# Editing a minibinder against a Phytophthora Crinkler effector domain

The starting design was a helical minibinder of 89 residues that lay with its first and third helices against the target, a Crinkler effector N-terminal domain-containing protein from Phytophthora. All structures and binding outcomes described here were computed, not measured.

Target sequence: MVQLFCAIVGEAGSALPVKIDQSETVGDLKKAIKGEKKNGLKDVDADKLQLFLAKKNSVWLRDDDSLDAMLRSGTVDTSCMKMRASWKLNKPSLFGPGVSLGEDVVHLLVVVPEGAGIGVERDIMSVSGCCTDGS

Starting design: NILRILYRQAMRQYRRLQQRIFKHEQSNSKSKKGRKIRRQLIKQLRQLITKTKTLLRIAIQNGEKQLVQQTRQFIRRLRKDLKELKKAQ

Modelled complex:
Amino acid sequence: MVQLFCAIVGEAGSALPVKIDQSETVGDLKKAIKGEKKNGLKDVDADKLQLFLAKKNSVWLRDDDSLDAMLRSGTVDTSCMKMRASWKLNKPSLFGPGVSLGEDVVHLLVVVPEGAGIGVERDIMSVSGCCTDGS
Amino acid sequence: NILRILYRQAMRQYRRLQQRIFKHEQSNSKSKKGRKIRRQLIKQLRQLITKTKTLLRIAIQNGEKQLVQQTRQFIRRLRKDLKELKKAQ
């Protein structure tokens, strides 16, 4: 089991952790990602997510201002490998045994199909802090 | 921009904390020592939530609308993670 940090293309600064077993498939990973961001991806079928390995020249992309700029632009660096749903995550080119995941990096780039509501969901005017429930 | 720097520092702290939580859960997390470490991780996560709420208030005061939205989403995630960490007891 590994913990991967996913960055959503179009949403700078919102990388999120996803836990998954390396014997599972990229298709299973898409479902796990949707589960971690279900409010933002509620109307998106997990199979419609496109995943790219956030690796360039054998180095994970750093979570820095350069990455944020790429995410805001809505584009994926052509050097990032597109992942196919049937591939197992323990594939040597992905997350094989002994892979180093590093620190302060992201591992996956997530492209959401056009027309999906990126950040469109709940009423922002909600005063949210309804923590009185149970007090 | 100082607020962007503070947000990135909080995100870095979050990622490091998440990596420590994950690593801890894969080891002897149910031992006596493991339960002590989990309590320390819960405390650190609560401290990060408090720090991030302060960032949210400063972002609101400065009218940084995108940062406010990002920081509110971040706090919501931190609270969810805290519940999951406490529930693993």

On the binder's first helix, Arg8, Arg15 and Arg16 paired with target carboxylates, while Tyr14, Gln18 and Phe22 lay across the target's strands. From the third helix, Gln70 and Arg77 reached the target's Ala12 and Glu36. Every edit below was made to the binder.

## Glutamine 66 to arginine

Gln66, on the third helix, only grazed the target's Arg72. Against the starting design, arginine was predicted to leave binding about the same. It brushed the target's Glu11 without forming a salt bridge, so the added charge apparently went unused.

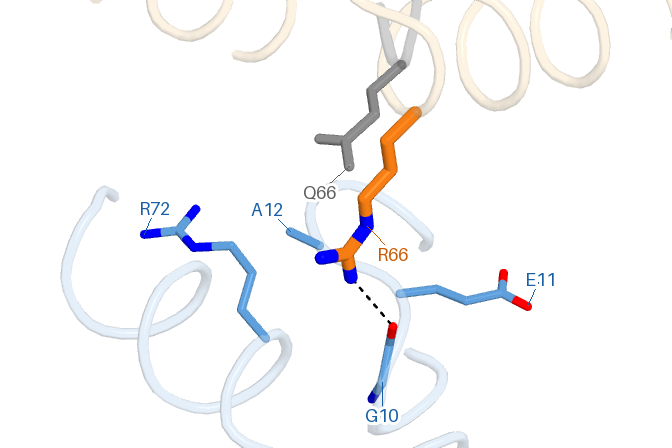
Glutamine 66 to arginine, with the old side chain gray, the new one orange, and the target's Glu11, Ala12 and Arg72 blue. Throughout, dashed lines are the polar contacts of just the one model drawn; some don't hold up in repeat predictions, and the text doesn't count them.

## Arginine 12 to lysine

Arg12, on the first helix, rested against the target's Asp104. Predicted binding was preserved with lysine. It kept both the contact and the positive charge, which probably made the two interchangeable here.

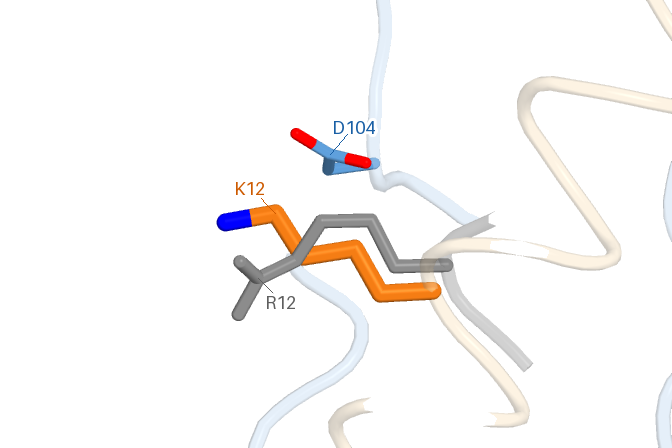
Arginine 12 to lysine, beside the target's Asp104.

## Phenylalanine 74 to methionine

Phe74, on the third helix, had no lasting contact with the target. The modelled complex with methionine was likely no different in strength. Methionine also stayed clear of the target, and the binder's Tyr7 lost its hydrogen bond to the target's Gly13 backbone at no evident cost.

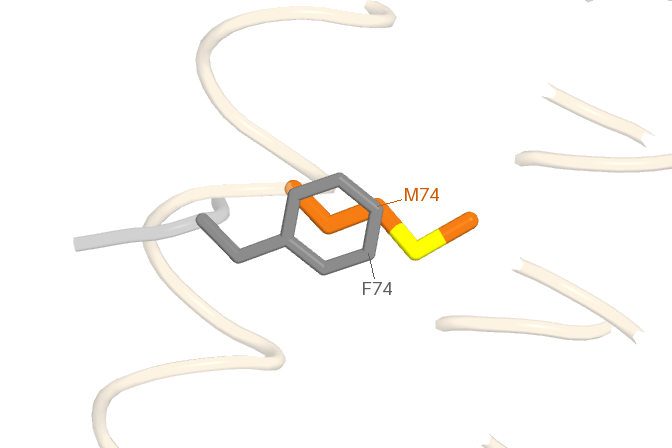
Phenylalanine 74 to methionine, with no target residue close enough to draw.

## Glutamine 70 to asparagine

Gln70 hydrogen-bonded to the backbone of the target's Ala12. Predicted binding by the asparagine variant resembled that of the starting design. The shorter amide only skimmed the target's Glu11 and Ala12. The binder's Gln18 also left Phe5, and its Arg77 lost a salt bridge to Glu36, suggesting that these contacts were individually dispensable.

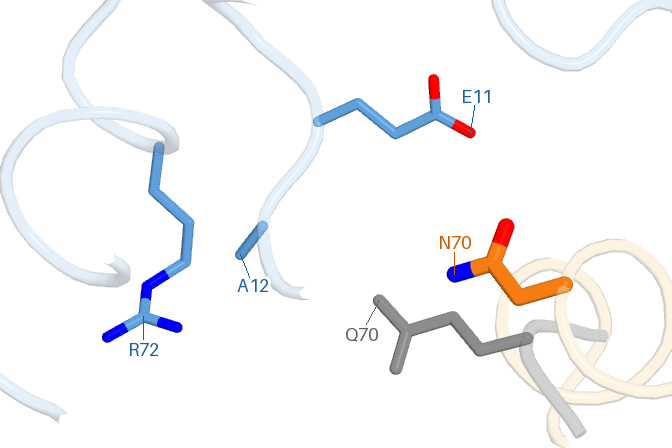
Glutamine 70 to asparagine, near the target's Glu11, Ala12 and Arg72.

## Methionine 11 to glutamine and glutamine 18 to methionine

On the first helix, Met11 lightly touched the target's Gly13 and Ala15, and Gln18 lay on its Phe5 and Pro17. Together the edits appeared to improve predicted binding, and this candidate became the best design so far.

Gln11 settled against Gly13 and hydrogen-bonded to the Ala15 backbone. Met18 kept both ring contacts and made a hydrogen bond from its own backbone to the target's Gln3. The binder's Arg15 gained contact with Ala15, while Tyr7 lost its bond to Gly13. An amide beside exposed backbone and a nonpolar chain over two rings both made chemical sense, but neither edit was tested alone.

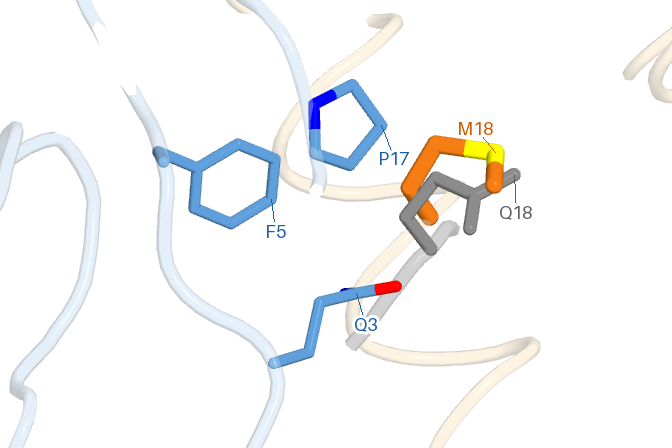
Glutamine 18 to methionine, with the target's Gln3, Phe5 and Pro17.

## Phenylalanine 22 to lysine and arginine 77 to tryptophan

Phe22 covered the target's Met1, Val2, Gln3 and Lys19. Arg77 touched the target's Leu16 and held Glu36 by a salt bridge and a backbone hydrogen bond. Against the best design so far, the pair was predicted to make a far poorer binder. No reliable placement emerged. Putting lysine beside Lys19 and removing Glu36's partner could each have contributed.

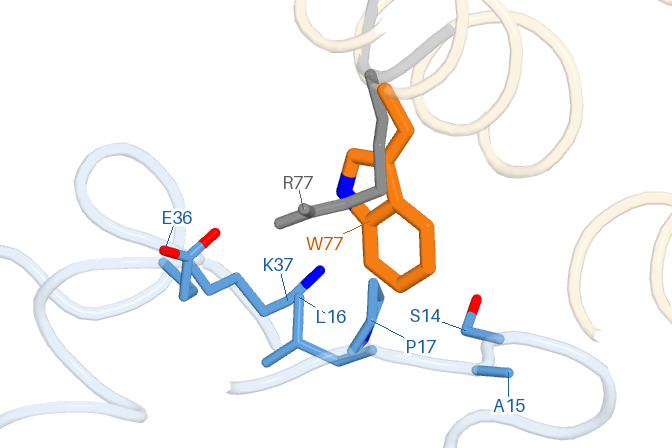
Arginine 77 to tryptophan, laid onto the earlier design's pose, with the target's Leu16, Glu36 and Lys37.

## Phenylalanine 22 to methionine

This candidate changed only the ring lying over the start of the target's chain and its Lys19. Predicted binding was severely impaired, and again the binder could not be placed with confidence. Hydrophobicity alone seemed insufficient, perhaps because a flexible chain could not replace a broad, flat ring.

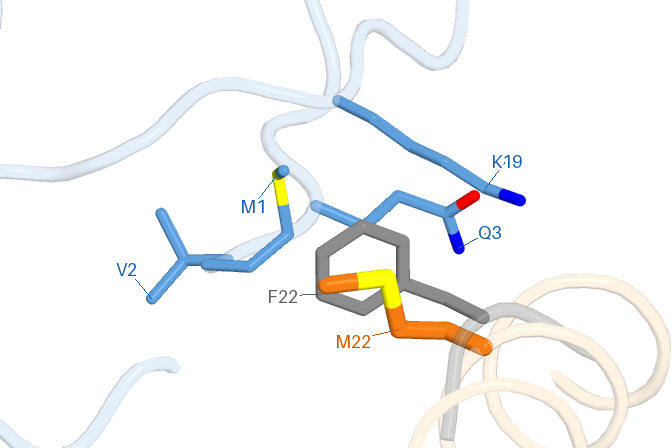
Phenylalanine 22 to methionine, with the target's Met1, Val2, Gln3 and Lys19.

## Lysine 80 to arginine

Lys80, on the third helix, made no persistent contact with the target. With arginine, the modelled complex was likely tighter than with the best design so far, and the edit was carried forward. Arg80 formed a salt bridge with the target's Glu36, plausibly through its longer reach and forked guanidinium group. The binder's Arg12 also gained a bridge to the target's Asp65.

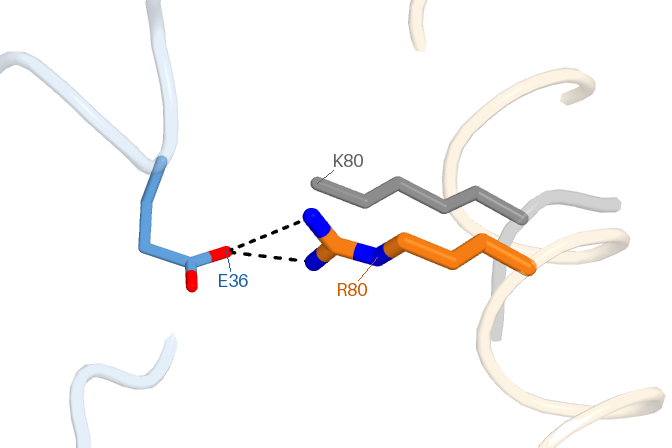
Lysine 80 to arginine, beside the target's Glu36.

## Phenylalanine 22 to glycine

Glycine removed the whole side chain that sat on the target's Met1, Val2, Gln3 and Lys19. Predicted binding trailed far behind that of the best design so far. Gly22 held no contact and the binder shifted position. Glycine may also have weakened the helix, but the missing ring was common to all three substitutions here.

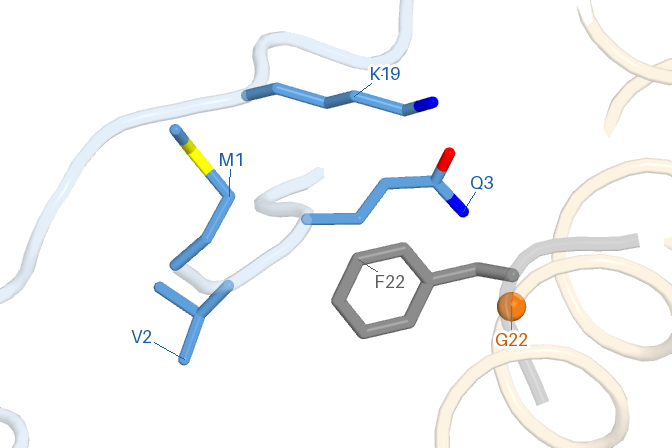
Phenylalanine 22 to glycine, with the target's Met1, Val2, Gln3 and Lys19.

## Glutamate 25 to tryptophan

Glu25, on the first helix, formed a salt bridge with the target's Lys19. Tryptophan appeared to have no real effect on predicted binding. It found no stable contact of its own, so this peripheral bridge probably contributed little.

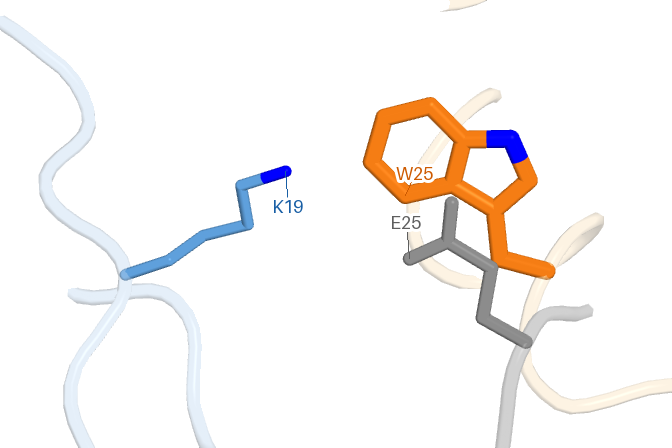
Glutamate 25 to tryptophan, beside the target's Lys19.

## Arginine 80 to valine

Arg80 was paired with the target's Glu36. Against the best design so far, valine was predicted to give a poorer binder. Short and uncharged, it did not engage the target, and the binder's Arg77 slipped off Leu16. Taken with lysine, this suggested that the position needed arginine's reach and shape as well as charge.

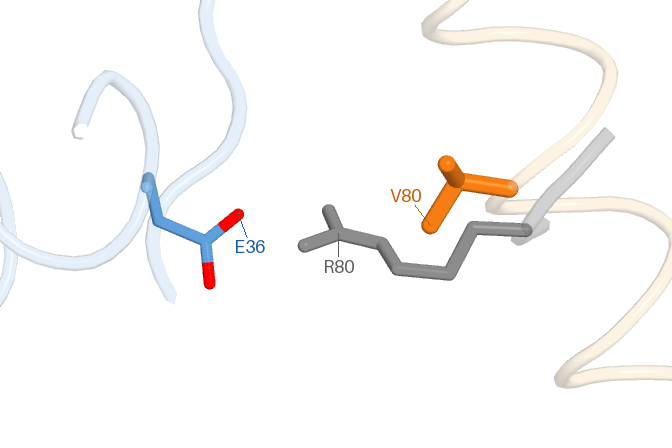
Arginine 80 to valine, beside the target's Glu36.

## Arginine 12 to tryptophan and arginine 15 to glutamate

By now Arg12 bridged the target's Asp63, Asp65 and Asp68 and hydrogen-bonded to the backbone of Asp63 and Asp64. Arg15 lay on the target's Phe5 and Ala15, bonded to the Ala15 backbone and also bridged Asp63. Predicted binding was badly impaired under the two edits, with no trustworthy pose. Removing two positive charges and adding a negative one beside the aspartates was the likely cause, though each edit's share was unknown.

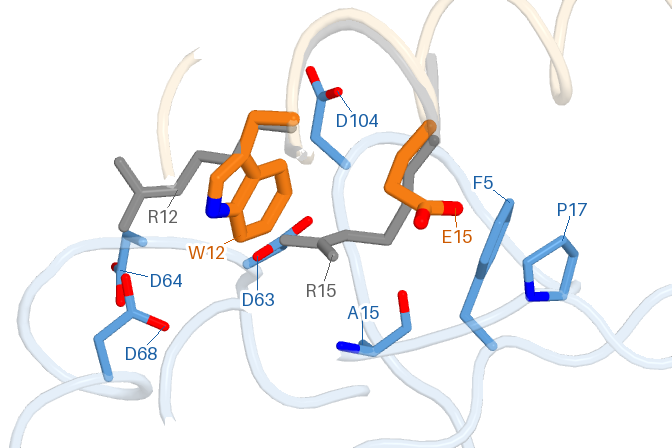
Arginine 12 to tryptophan and arginine 15 to glutamate, laid onto the earlier design's pose, with the target's Phe5, Asp63, Asp64 and Asp68.

## Arginine 16 to isoleucine and glutamine 73 to histidine

Arg16 formed a salt bridge with the target's Asp104, while Gln73, on the third helix, just reached its Lys37 and Asn39. The modelled complex was likely looser than with the best design so far. Ile16 lost touch with the target, and His73 rested on Asn39. The lost bridge may have outweighed that contact, but the edits were not separated.

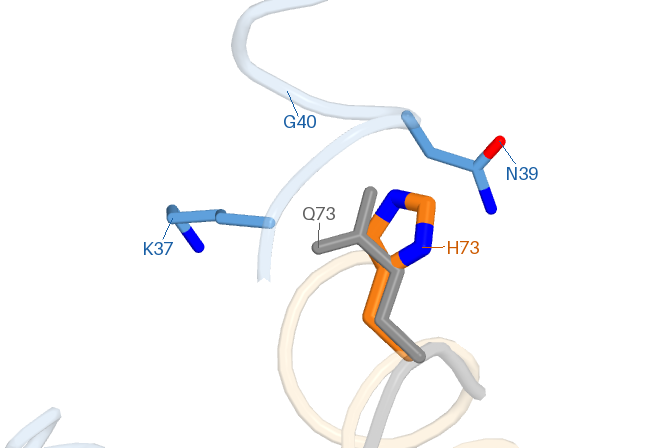
Glutamine 73 to histidine, near the target's Lys37, Asn39 and Gly40.

## Arginine 15 to leucine and glutamine 73 to aspartate

Arg15 spanned the target's Phe5, Ala15 and Asp63, and Gln73 grazed its Lys37 and Asn39. Predicted binding by this variant surpassed that of the best design so far, and both edits were kept.

Leu15 gave up the polar bonds but stayed on Phe5 and Ala15, while Asp73 made no steady contact. The binder's Arg8 picked up a bridge to Asp63 and moved clear of the target's like-charged Arg72, although Arg77 lost contact with Leu16. Leucine probably suited the nonpolar patch, with Arg8 taking over the carboxylate, but neither edit could be credited alone.

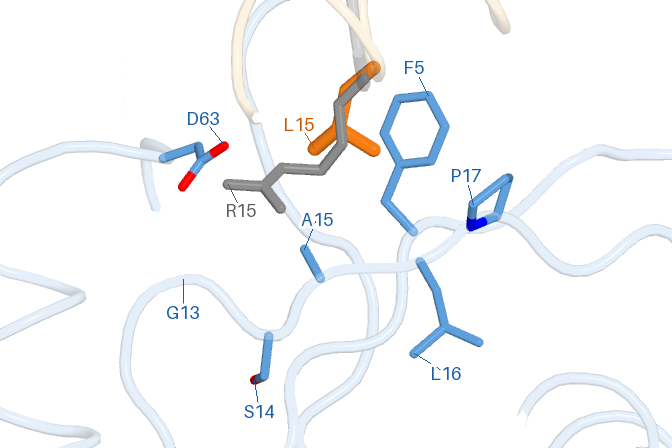
Arginine 15 to leucine, with the target's Phe5, Ala15, Pro17 and Asp63.

## Glutamine 66 to arginine on the edited design

In this background, Gln66 had no regular contact with the target. Arginine appeared to leave predicted binding unaffected. It merely brushed the target's Glu11, Ile118, Gly119 and Glu121, again without forming an ion pair.

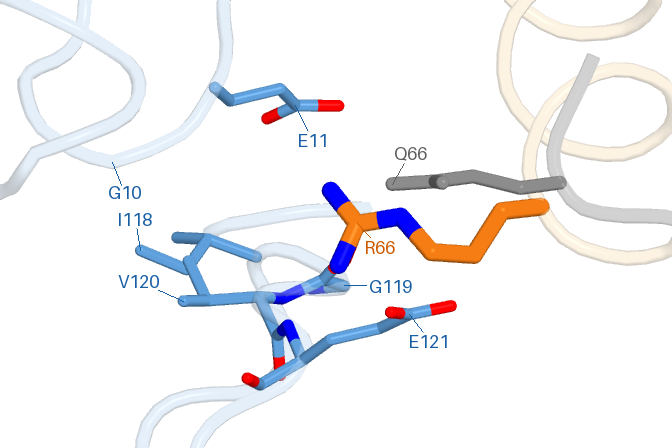
Glutamine 66 to arginine, near the target's Glu11, Ile118, Gly119 and Glu121.

## Glutamine 19 to arginine and glutamine 66 to arginine

Gln19, on the first helix, hydrogen-bonded to the target's Gly102 backbone, and Gln66 was unengaged. Against the best design so far, the pair was predicted to leave binding essentially unchanged. Arg19 kept the hydrogen bond and bridged the target's Glu103, but the binder's Lys23 lost its own bridge there, so one partner seemingly replaced another. Arg66 bonded to the target's Gly119 backbone with no evident benefit.

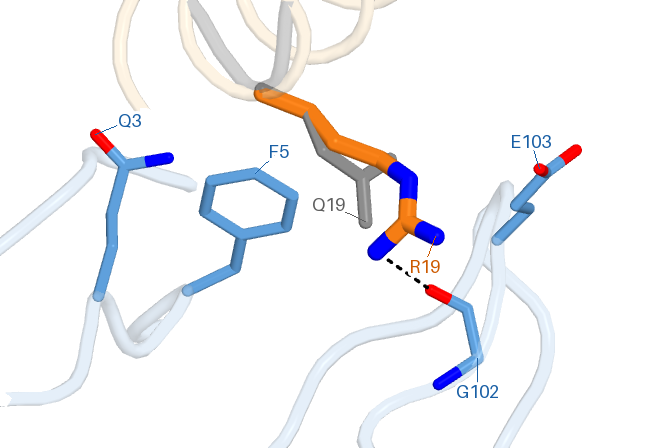
Glutamine 19 to arginine, with the target's Gln3, Phe5, Gly102 and Glu103.

## What this target wants from a binder

The best design overall carried Gln11, Leu15, Met18, Asp73 and Arg80. It was predicted to bind far better than the start, with a confidently modelled interface.

Final design: NILRILYRQAQRQYLRLMQRIFKHEQSNSKSKKGRKIRRQLIKQLRQLITKTKTLLRIAIQNGEKQLVQQTRDFIRRLRRDLKELKKAQ

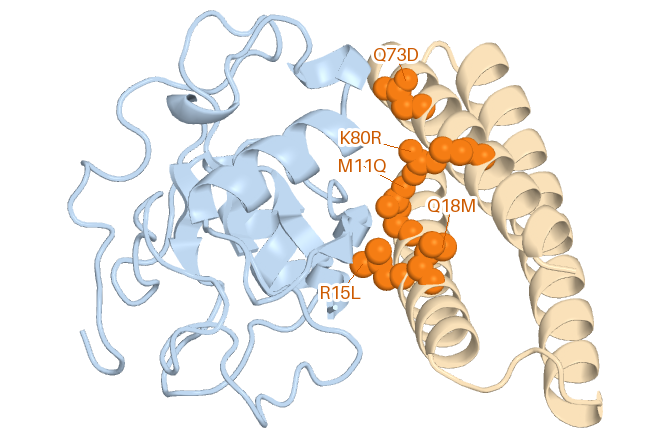
The final complex, with the target pale blue, the binder pale orange, and side chains that differ from the start as orange spheres.

The predictions favored a nonpolar strip on the binder's first helix. Phe22 over the target's Met1 to Gln3 and Lys19 was the clearest requirement, with Tyr14, Leu15 and Met18 covering the target's Phe5, Ala15 and Pro17. Around that strip they favored positive side chains: Arg8 and Arg12 at the target's Asp63, Asp65 and Asp68, Arg16 at Asp104, and Arg80 at Glu36. Only positions 22 and 80 had their preferences shown by single edits.

The predictions argued against replacing the ring at position 22, even with methionine, and against putting valine at 80. Paired edits also cautioned against stripping positive charge from positions 12 and 16 or facing the aspartates with glutamate. Edits at binder positions 25, 66, 70 and 74 made little predicted difference, and neither did handing a target carboxylate from one positive partner to another.